# A nanobody at a tryptophan pair

A tryptophan on a strand, right beside another, is the landmark of this site on a putative anti-restriction protein from Enterobacteriaceae. The binder is a nanobody. Every structure and outcome here is a computational prediction, untested by experiment.

Target sequence: MEDTGETDFDTFRDAWWGEADSEEAFAVEFASDTGLLADVPETVALYFDYEAYARDLFLDSFTFIDGHVFRR

Starting nanobody: EVQLVESGGGTVQPGGSLRLSCEVSGTTGIIYKMGWDRQAPGKQRELVATINAFGNTLYADSVKGRFAISRDKDKNTVYLEMNNLKPEDTAVYYCDVLTVPRGTVLSEDSWGQGTQVTVSS

The two are predicted to dock like this:
């Protein structure tokens, strides 16, 4: 039941990963919760390009619709 | 390896309440999303409620206002408070979790064996 022939509501319920104000806002919280930068010194982490990270995430892995994040 | 231990199911009269629990162990990644699905005889499995690592929640319309999902991050346990139960809530309820290896977008889904909830007079 993961095929593209399902209704938008069924896909919404199964593929939902969260809510965010923007793609970048999701990327910031997602990096924190999944530990992307856990082993990186804070002084290096301050230069992390969250905009680029968000762009890659939403190109390949997620889509952003009306404040909701879904897995592709 | 991943183990999900469900409890709290049973038989109740319409209008009654139940509290389901699911304790998760043996994970090798971050538990990103936890939730409950259900399947009634002859019907497709459907999402009931889910909660993510941020505390965002999503409910099926049929249970909104009656059910409440919560989690205890210290115990890797998710709960479903079910109030004002109706006969149409009768189903096998499955705990599910979605784990994400640190620093990735990969994910693995795991489900429990299910616990029966029966609402009948």
């Amino acid at each position: 039941m993961e095929d593209t022939g399902e209704t938008d509501f069924d896909t919404f319920r199964d593929a939902w990963w969260g809510e965010a104000d923007s793609e970048e806002a999701f990327a910031v919280e997602f990096a924190s919760d999944t530990g992307l930068l856990a082993d990186v010194p804070e002084t290096v982490a301050l230069y992390f390009d969250y905009e680029a990270y968000a762009r890659d995430l939403f190109l390949d892995s997620f889509t952003f619709i009306d404040g909701h994040v879904f897995r592709r | 390896e991943v183990q999900l231990v469900e409890s709290g199911g049973g038989t109740v009269q319409p209008g009654g309440s139940l509290r389901l629990s699911c304790e998760v162990s043996g994970t090798t990644g971050i538990i990103y999303k936890m939730g409950w699905d259900r399947q009634a005889p002859g019907k497709q499995r459907e999402l009931v409620a889910t909660i993510n690592a941020f505390g965002n929640t999503l409910y099926a319309d049929s249970v909104k206002g009656r059910f409440a999902i919560s989690r205890d991050k210290d115990k890797n346990t998710v709960y479903l408070e079910m109030n004002n139960l109706k006969p149409e809530d009768t189903a096998v309820y499955y705990c599910d979790v979605l784990t994400v290896p640190r620093g990735t977008v990969l994910s693995e889904d795991s489900w429990g064996q299910g616990t029966q909830v029966t609402v009948s007079s």

That tryptophan is the target's W17, next to W16, with a helix carrying F26, F30, D33 and T34 nearby. Numbering runs sequentially along each chain, without an antibody scheme. Each design changes the parent sequence, meaning the best nanobody so far.

## CDR3 and its surroundings

Problem: I'm tempted to drop G103L from the panel. Would that mean missing a better binder?

Solution: No, drop it; predicted binding declines sharply. In the parent sequence, this CDR3 glycine makes a backbone-to-backbone hydrogen bond with target T34. With leucine, no reliable pose emerges. The loop may need glycine's flexibility or small size to get that close.

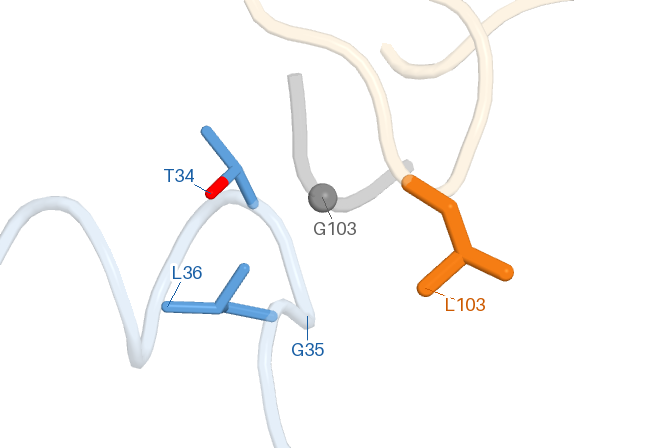
G103L overlaid on the parent's pose near target T34, G35 and L36, with old side chains gray, new ones orange and target residues blue. Dashes in these pictures mark polar contacts in a single prediction; the description keeps to bonds found in a majority of the models.

Problem: True or false: D109L makes the nanobody a weaker binder.

Solution: False, it is predicted to become stronger. The CDR3 aspartate has no lasting target contact, whereas leucine rests against target R13. Arginine's hydrocarbon stem can suit a nonpolar neighbor, and shedding a negative charge may help against this acidic target. D109L joins the parent sequence.

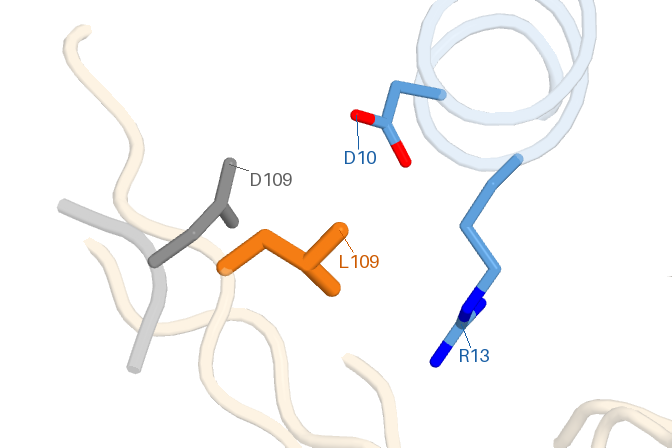
D109L beside target D10 and R13.

Problem: Is G35N with S107Y an upgrade?

Solution: No, more of a predicted sidegrade. The binder's G35, in CDR1, goes from no steady contact to grazing target R13. In CDR3, S107 touches target W17; tyrosine keeps that contact, reaches target R71 and hydrogen-bonds to target D14. Binder W111 also meets target R13. The extra contacts bring no clear gain, so neither change stays.

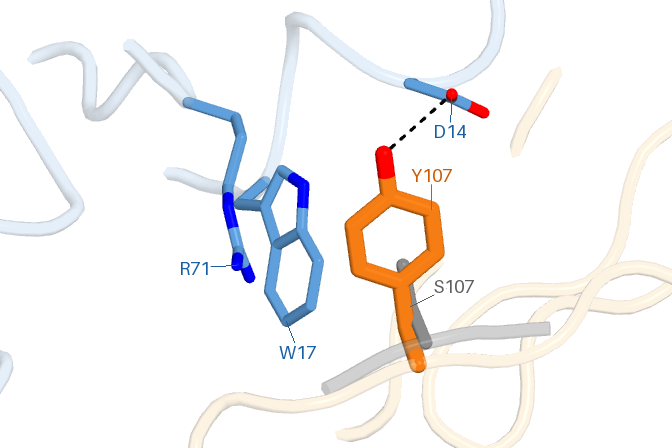
S107Y with target D14, W17 and R71.

## CDR1 and the aromatic patch

Problem: Is Y32F with R102P likely to strengthen binding?

Solution: No, it is probably neutral in the prediction. In CDR1, phenylalanine keeps tyrosine's packing against target W17 and F30 but loses the hydrogen bond to the W17 backbone. In CDR3, R102 contacts target G35 and A38 and forms a salt bridge with target D39; proline only brushes target T34. Those polar bonds look dispensable, and the parent sequence stands.

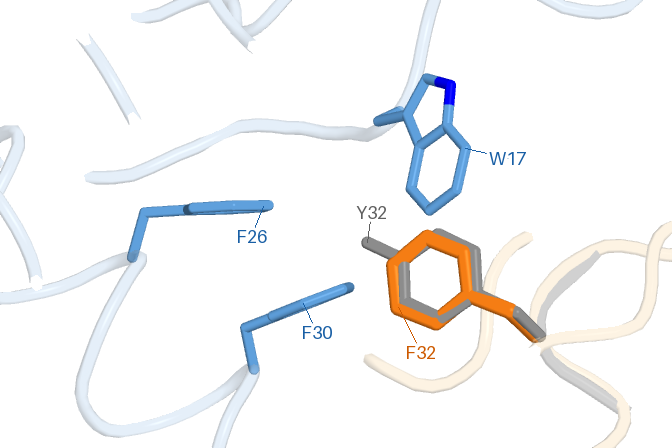
Y32F among target W17, F26 and F30.

Problem: Suppose I leave Y32F, on its own, off the panel. Am I missing a better binder?

Solution: No, it is predicted to bind about the same, and is not adopted here. Again the ring stays against target W17 and F30 while the hydrogen bond disappears. This suggests that the hydroxyl adds little to what the aromatic ring provides.

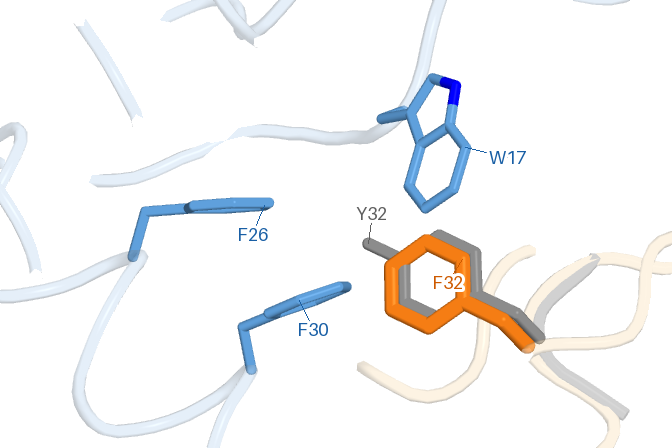
Y32F alone, with target W17, F26 and F30.

## The loops around the helix

Problem: True or false: A53I weakens binding.

Solution: True, predicted binding weakens. Both alanine and isoleucine at this CDR2 position lie against target D33, so the contacts don't explain the loss. Isoleucine branches close to the backbone, which might sit awkwardly in this loop. Alanine stays.

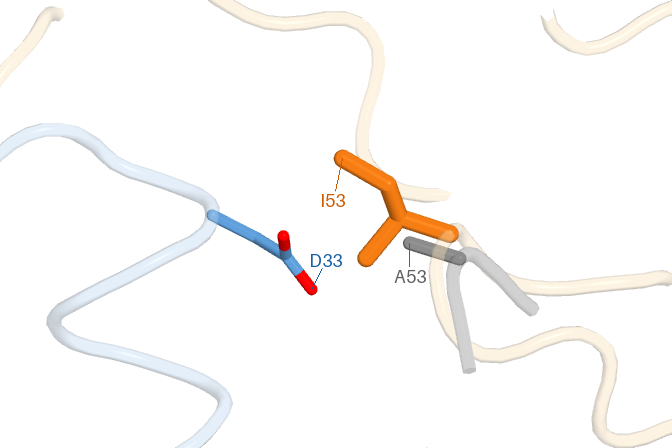
A53I next to target D33.

Problem: Is the combination A53Y, N56I, R102Y and T104F an upgrade?

Solution: No, a large predicted downgrade, with no dependable pose. In the parent's CDR2, A53 meets target D33, while N56 lies along target W16, G18 and E19 and hydrogen-bonds to the E19 backbone. In CDR3, R102 pairs with target D39 and T104 skims target F30. Isoleucine cannot make asparagine's side-chain bond, and three new rings may crowd the interface, but no single change can be blamed.

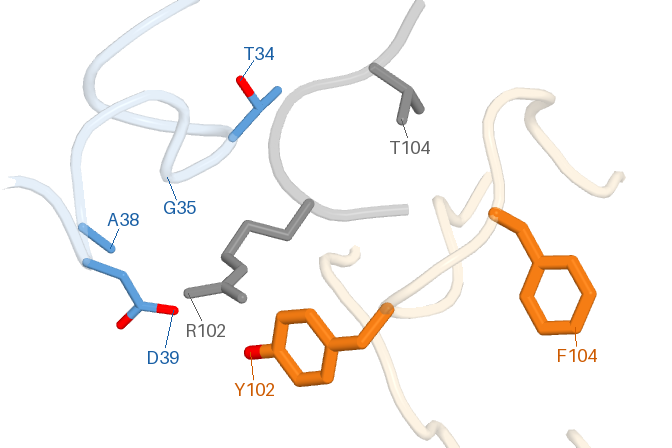
R102Y and T104F overlaid on the parent's pose near target T34, G35, A38 and D39.

Problem: Are Y32G and L98D together likely to strengthen binding?

Solution: No, they are predicted to weaken it greatly, leaving the pose uncertain. Y32 and CDR3's L98 both press against target W17, with L98 also touching target D14. Glycine removes the ring, and aspartate brings a negative charge to a spot beside an acidic residue. Together they plausibly strip the tryptophan of its nonpolar cover.

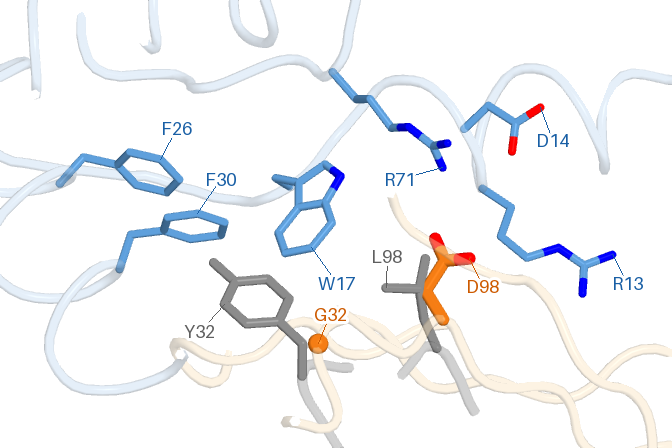
Y32G and L98D with target R13, D14, W17, F26, F30 and R71.

Problem: I'm inclined to skip A53L, V97A, V100F and R102S as a set. Would I lose a better binder?

Solution: No, skip it; predicted binding falls steeply and no convincing pose remains. The parent's A53 touches target D33, and R102 pairs with target D39. Also in CDR3, V97 has no steady target contact, while V100 fits against target W17 and T34. Phenylalanine may be too large there, or trimming V97 may unsettle the loop; this design cannot tell us which change matters.

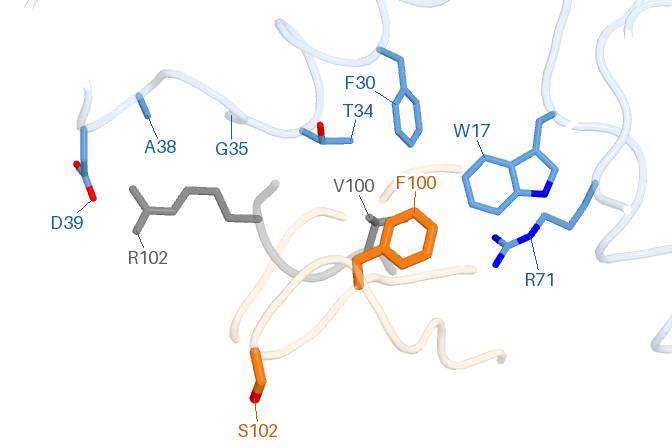
R102S and V100F overlaid on the parent's pose near target W17, F30, T34, G35, A38, D39 and R71.

Problem: True or false: A53I with N56D makes a weaker binder.

Solution: True, it is expected to be weaker. I53 still meets target D33. D56 keeps the contact with target W16 and the bond to the target's E19 backbone, but puts a negative charge near that glutamate. Binder F54 also loses target F30. Repulsion is plausible, though A53I already does worse alone, so the aspartate's share is unclear.

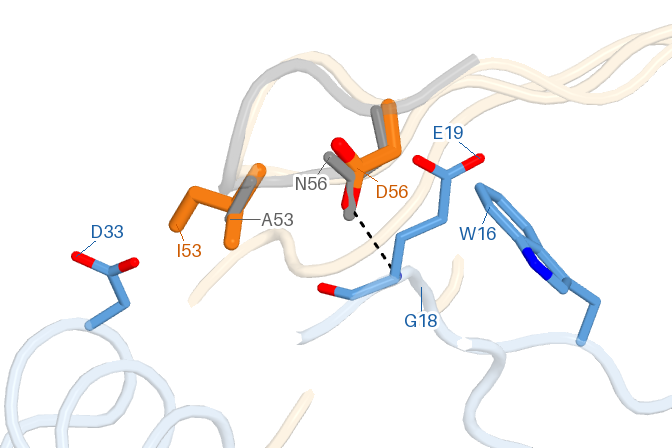
N56D and A53I with target W16, G18, E19 and D33.

Problem: Is the set Y32F, T57I, P101R and V105A an upgrade?

Solution: Yes, a predicted upgrade, and all four changes enter the parent sequence. F32 keeps its aromatic packing without the hydrogen bond. CDR2's position 57 only grazes target W16 and E19, before and after, and CDR3's position 101 has no steady contact either way. Further along CDR3, V105 touches target F30 and S61, whereas A105 lies against target F62 and R71, retaining the backbone hydrogen bond to R71.

Elsewhere, binder G103 gains backbone hydrogen bonds to target T34 and Y53, and binder E46 reaches target F9. The smaller alanine may let CDR3 settle differently, but the credit belongs to the group.

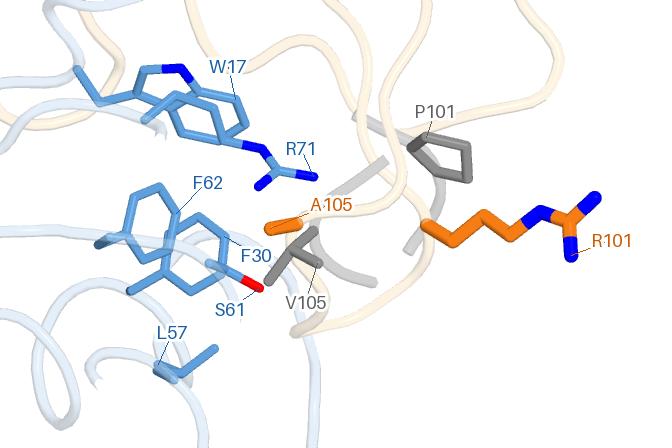
V105A and P101R with target W17, F30, L57, S61, F62 and R71.

## The strand and the rim of the site

Problem: Is combining T50W, N52W, R102T and T104Y likely to strengthen binding?

Solution: No, predicted binding is far weaker, without a trustworthy pose. In the parent's CDR2, T50 touches target W16 and N52 hydrogen-bonds to the target's W17 backbone. R102 now contacts target G35, L36 and D39, and T104 skims target F30. Tryptophans may not fit where small polar residues meet the strand, though the CDR3 changes could contribute too.

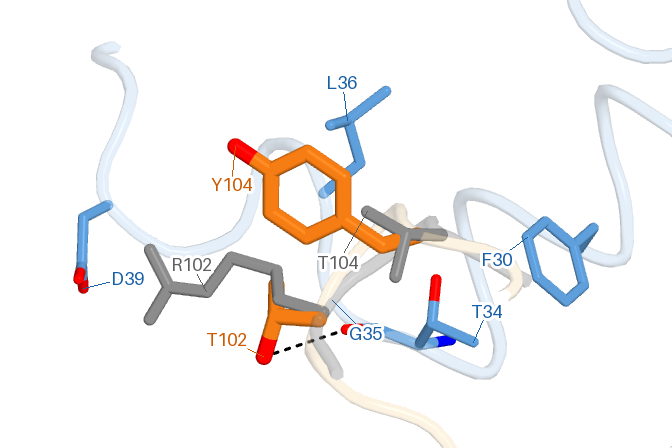
R102T and T104Y with target F30, T34, G35, L36 and D39.

Problem: I'm tempted to cut the design with K33R, N56L, R102M and L109I. Would a better binder go with it?

Solution: No, cut it; predicted binding drops heavily and the pose is unresolved. CDR1's K33 hydrogen-bonds to the backbone of target R13 and W16, and N56 to that of target E19. R102 pairs with target D39, while L109 now only brushes target R13 and D14. Arginine's broader tip and leucine's lack of polar groups may disrupt those backbone bonds, but neither is tested alone.

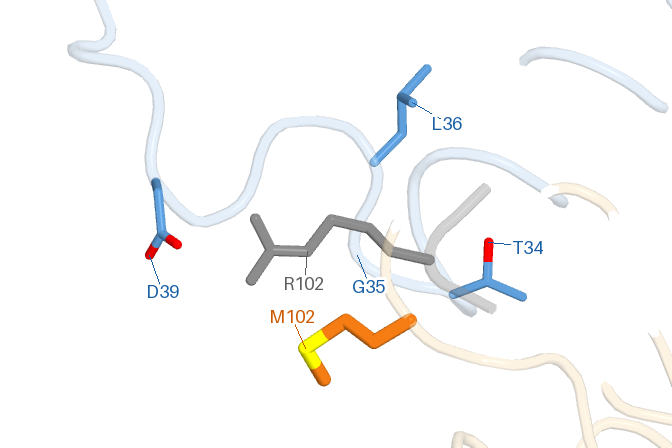
R102M overlaid on the parent's pose near target T34, G35, L36 and D39.

Problem: True or false: I30V, F54I, D96L and L109M together weaken binding.

Solution: True, and the predicted loss is large. CDR1's position 30 still meets target T34. In CDR2, F54 spans target F26, E29, F30 and D33, but isoleucine reaches only F26 and E29. CDR3's D96 loses its salt bridge with target R13, M109 has no steady contact, and binder T50 leaves target W16. Poorer helix coverage and the missing charge pair are both plausible causes.

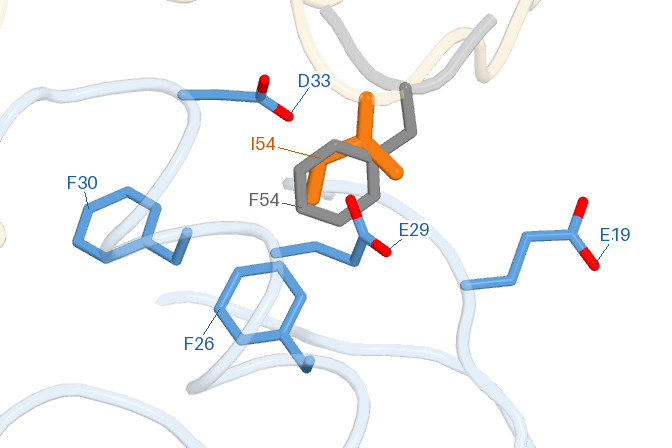
F54I with target E19, F26, E29, F30 and D33.

Problem: Is N56S with S107E an upgrade?

Solution: No, a predicted downgrade. The shorter serine keeps target W16 but loses target E19 and its backbone hydrogen bond. E107 stays against target W17 and adds a salt bridge with target R71. Binder K33 loses its bond to target R13, and binder E46 leaves target F9. The new charge pair apparently does not repay these losses.

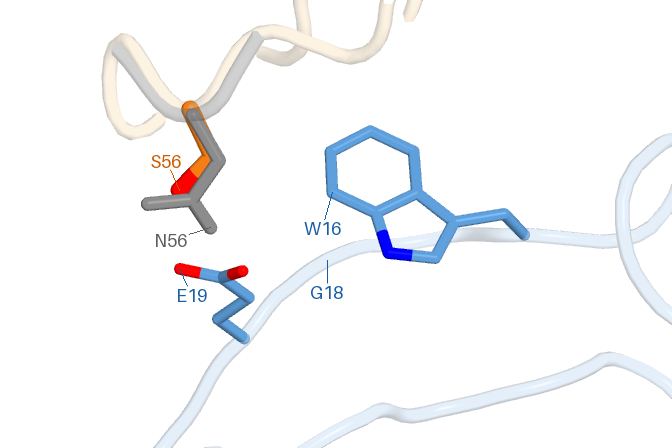
N56S near target W16, G18 and E19.

Problem: Is A53L with R102P likely to strengthen binding?

Solution: Yes, the prediction favors it, and both changes are kept. Leucine rests against target D33, as alanine does. Proline gives up arginine's hydrogen bond to target G35 and salt bridge with target D39, only grazing target T34, G35 and L36. Binder R45 no longer sits near the like-charged target R13, and binder E46 loses target F9.

The contacts offer no clear explanation. Proline may stiffen CDR3, and leucine, branching farther out, may fit where isoleucine does not. Neither change is isolated in this parent sequence.

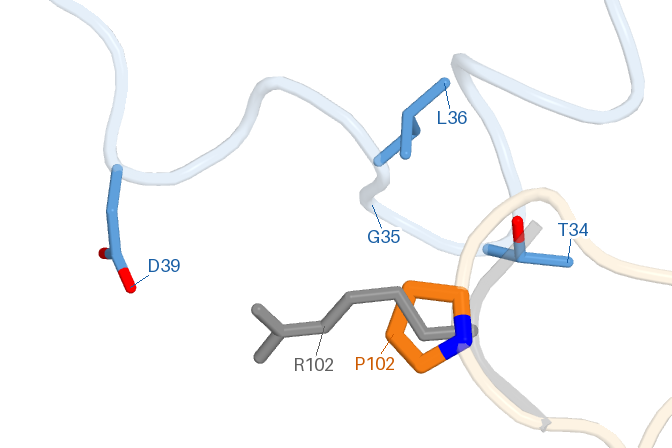
R102P beside target T34, G35, L36 and D39.

## What this target wants

The best design carries Y32F, A53L, T57I, P101R, R102P, V105A and D109L. It is predicted to bind far better than the starting nanobody, with moderate confidence in the modelled interface.

Final nanobody: EVQLVESGGGTVQPGGSLRLSCEVSGTTGIIFKMGWDRQAPGKQRELVATINLFGNILYADSVKGRFAISRDKDKNTVYLEMNNLKPEDTAVYYCDVLTVRPGTALSELSWGQGTQVTVSS

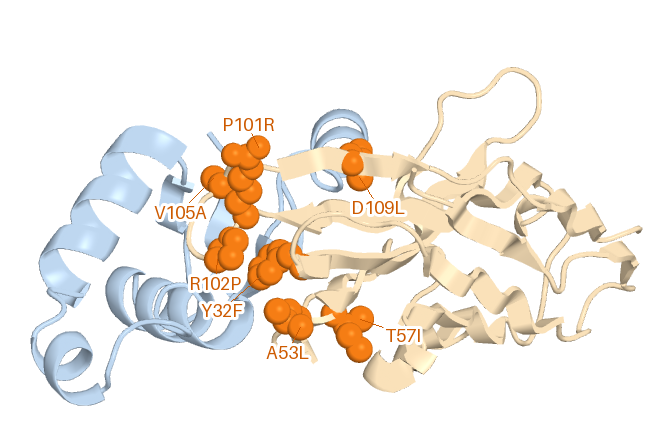
The final complex, with the target pale blue, the binder pale orange and side chains that differ from the start as orange spheres.

The predictions favor nonpolar cover for target W17: an aromatic ring at binder position 32, with aliphatic L98 and V100. Along the target's strand, they favor keeping the binder's compact T50 and its hydrogen-bonding K33, N52 and N56. Against the helix, they favor the broad ring of binder F54 and a glycine at 103. Leucine is preferred over aspartate at binder position 109, while target R13 has an acidic partner in the framework's D37. Leucine at 53, proline at 102 and alanine at 105 are supported only in combination.

The predictions argue against leucine at 103, isoleucine at 53 and several bulky additions at once. Designs that place new acidic side chains at 56, 98 or 107 also fare worse, though always alongside another change. Here, keeping the fit around the tryptophans and the helix appears to matter more than adding polar contacts at the rim.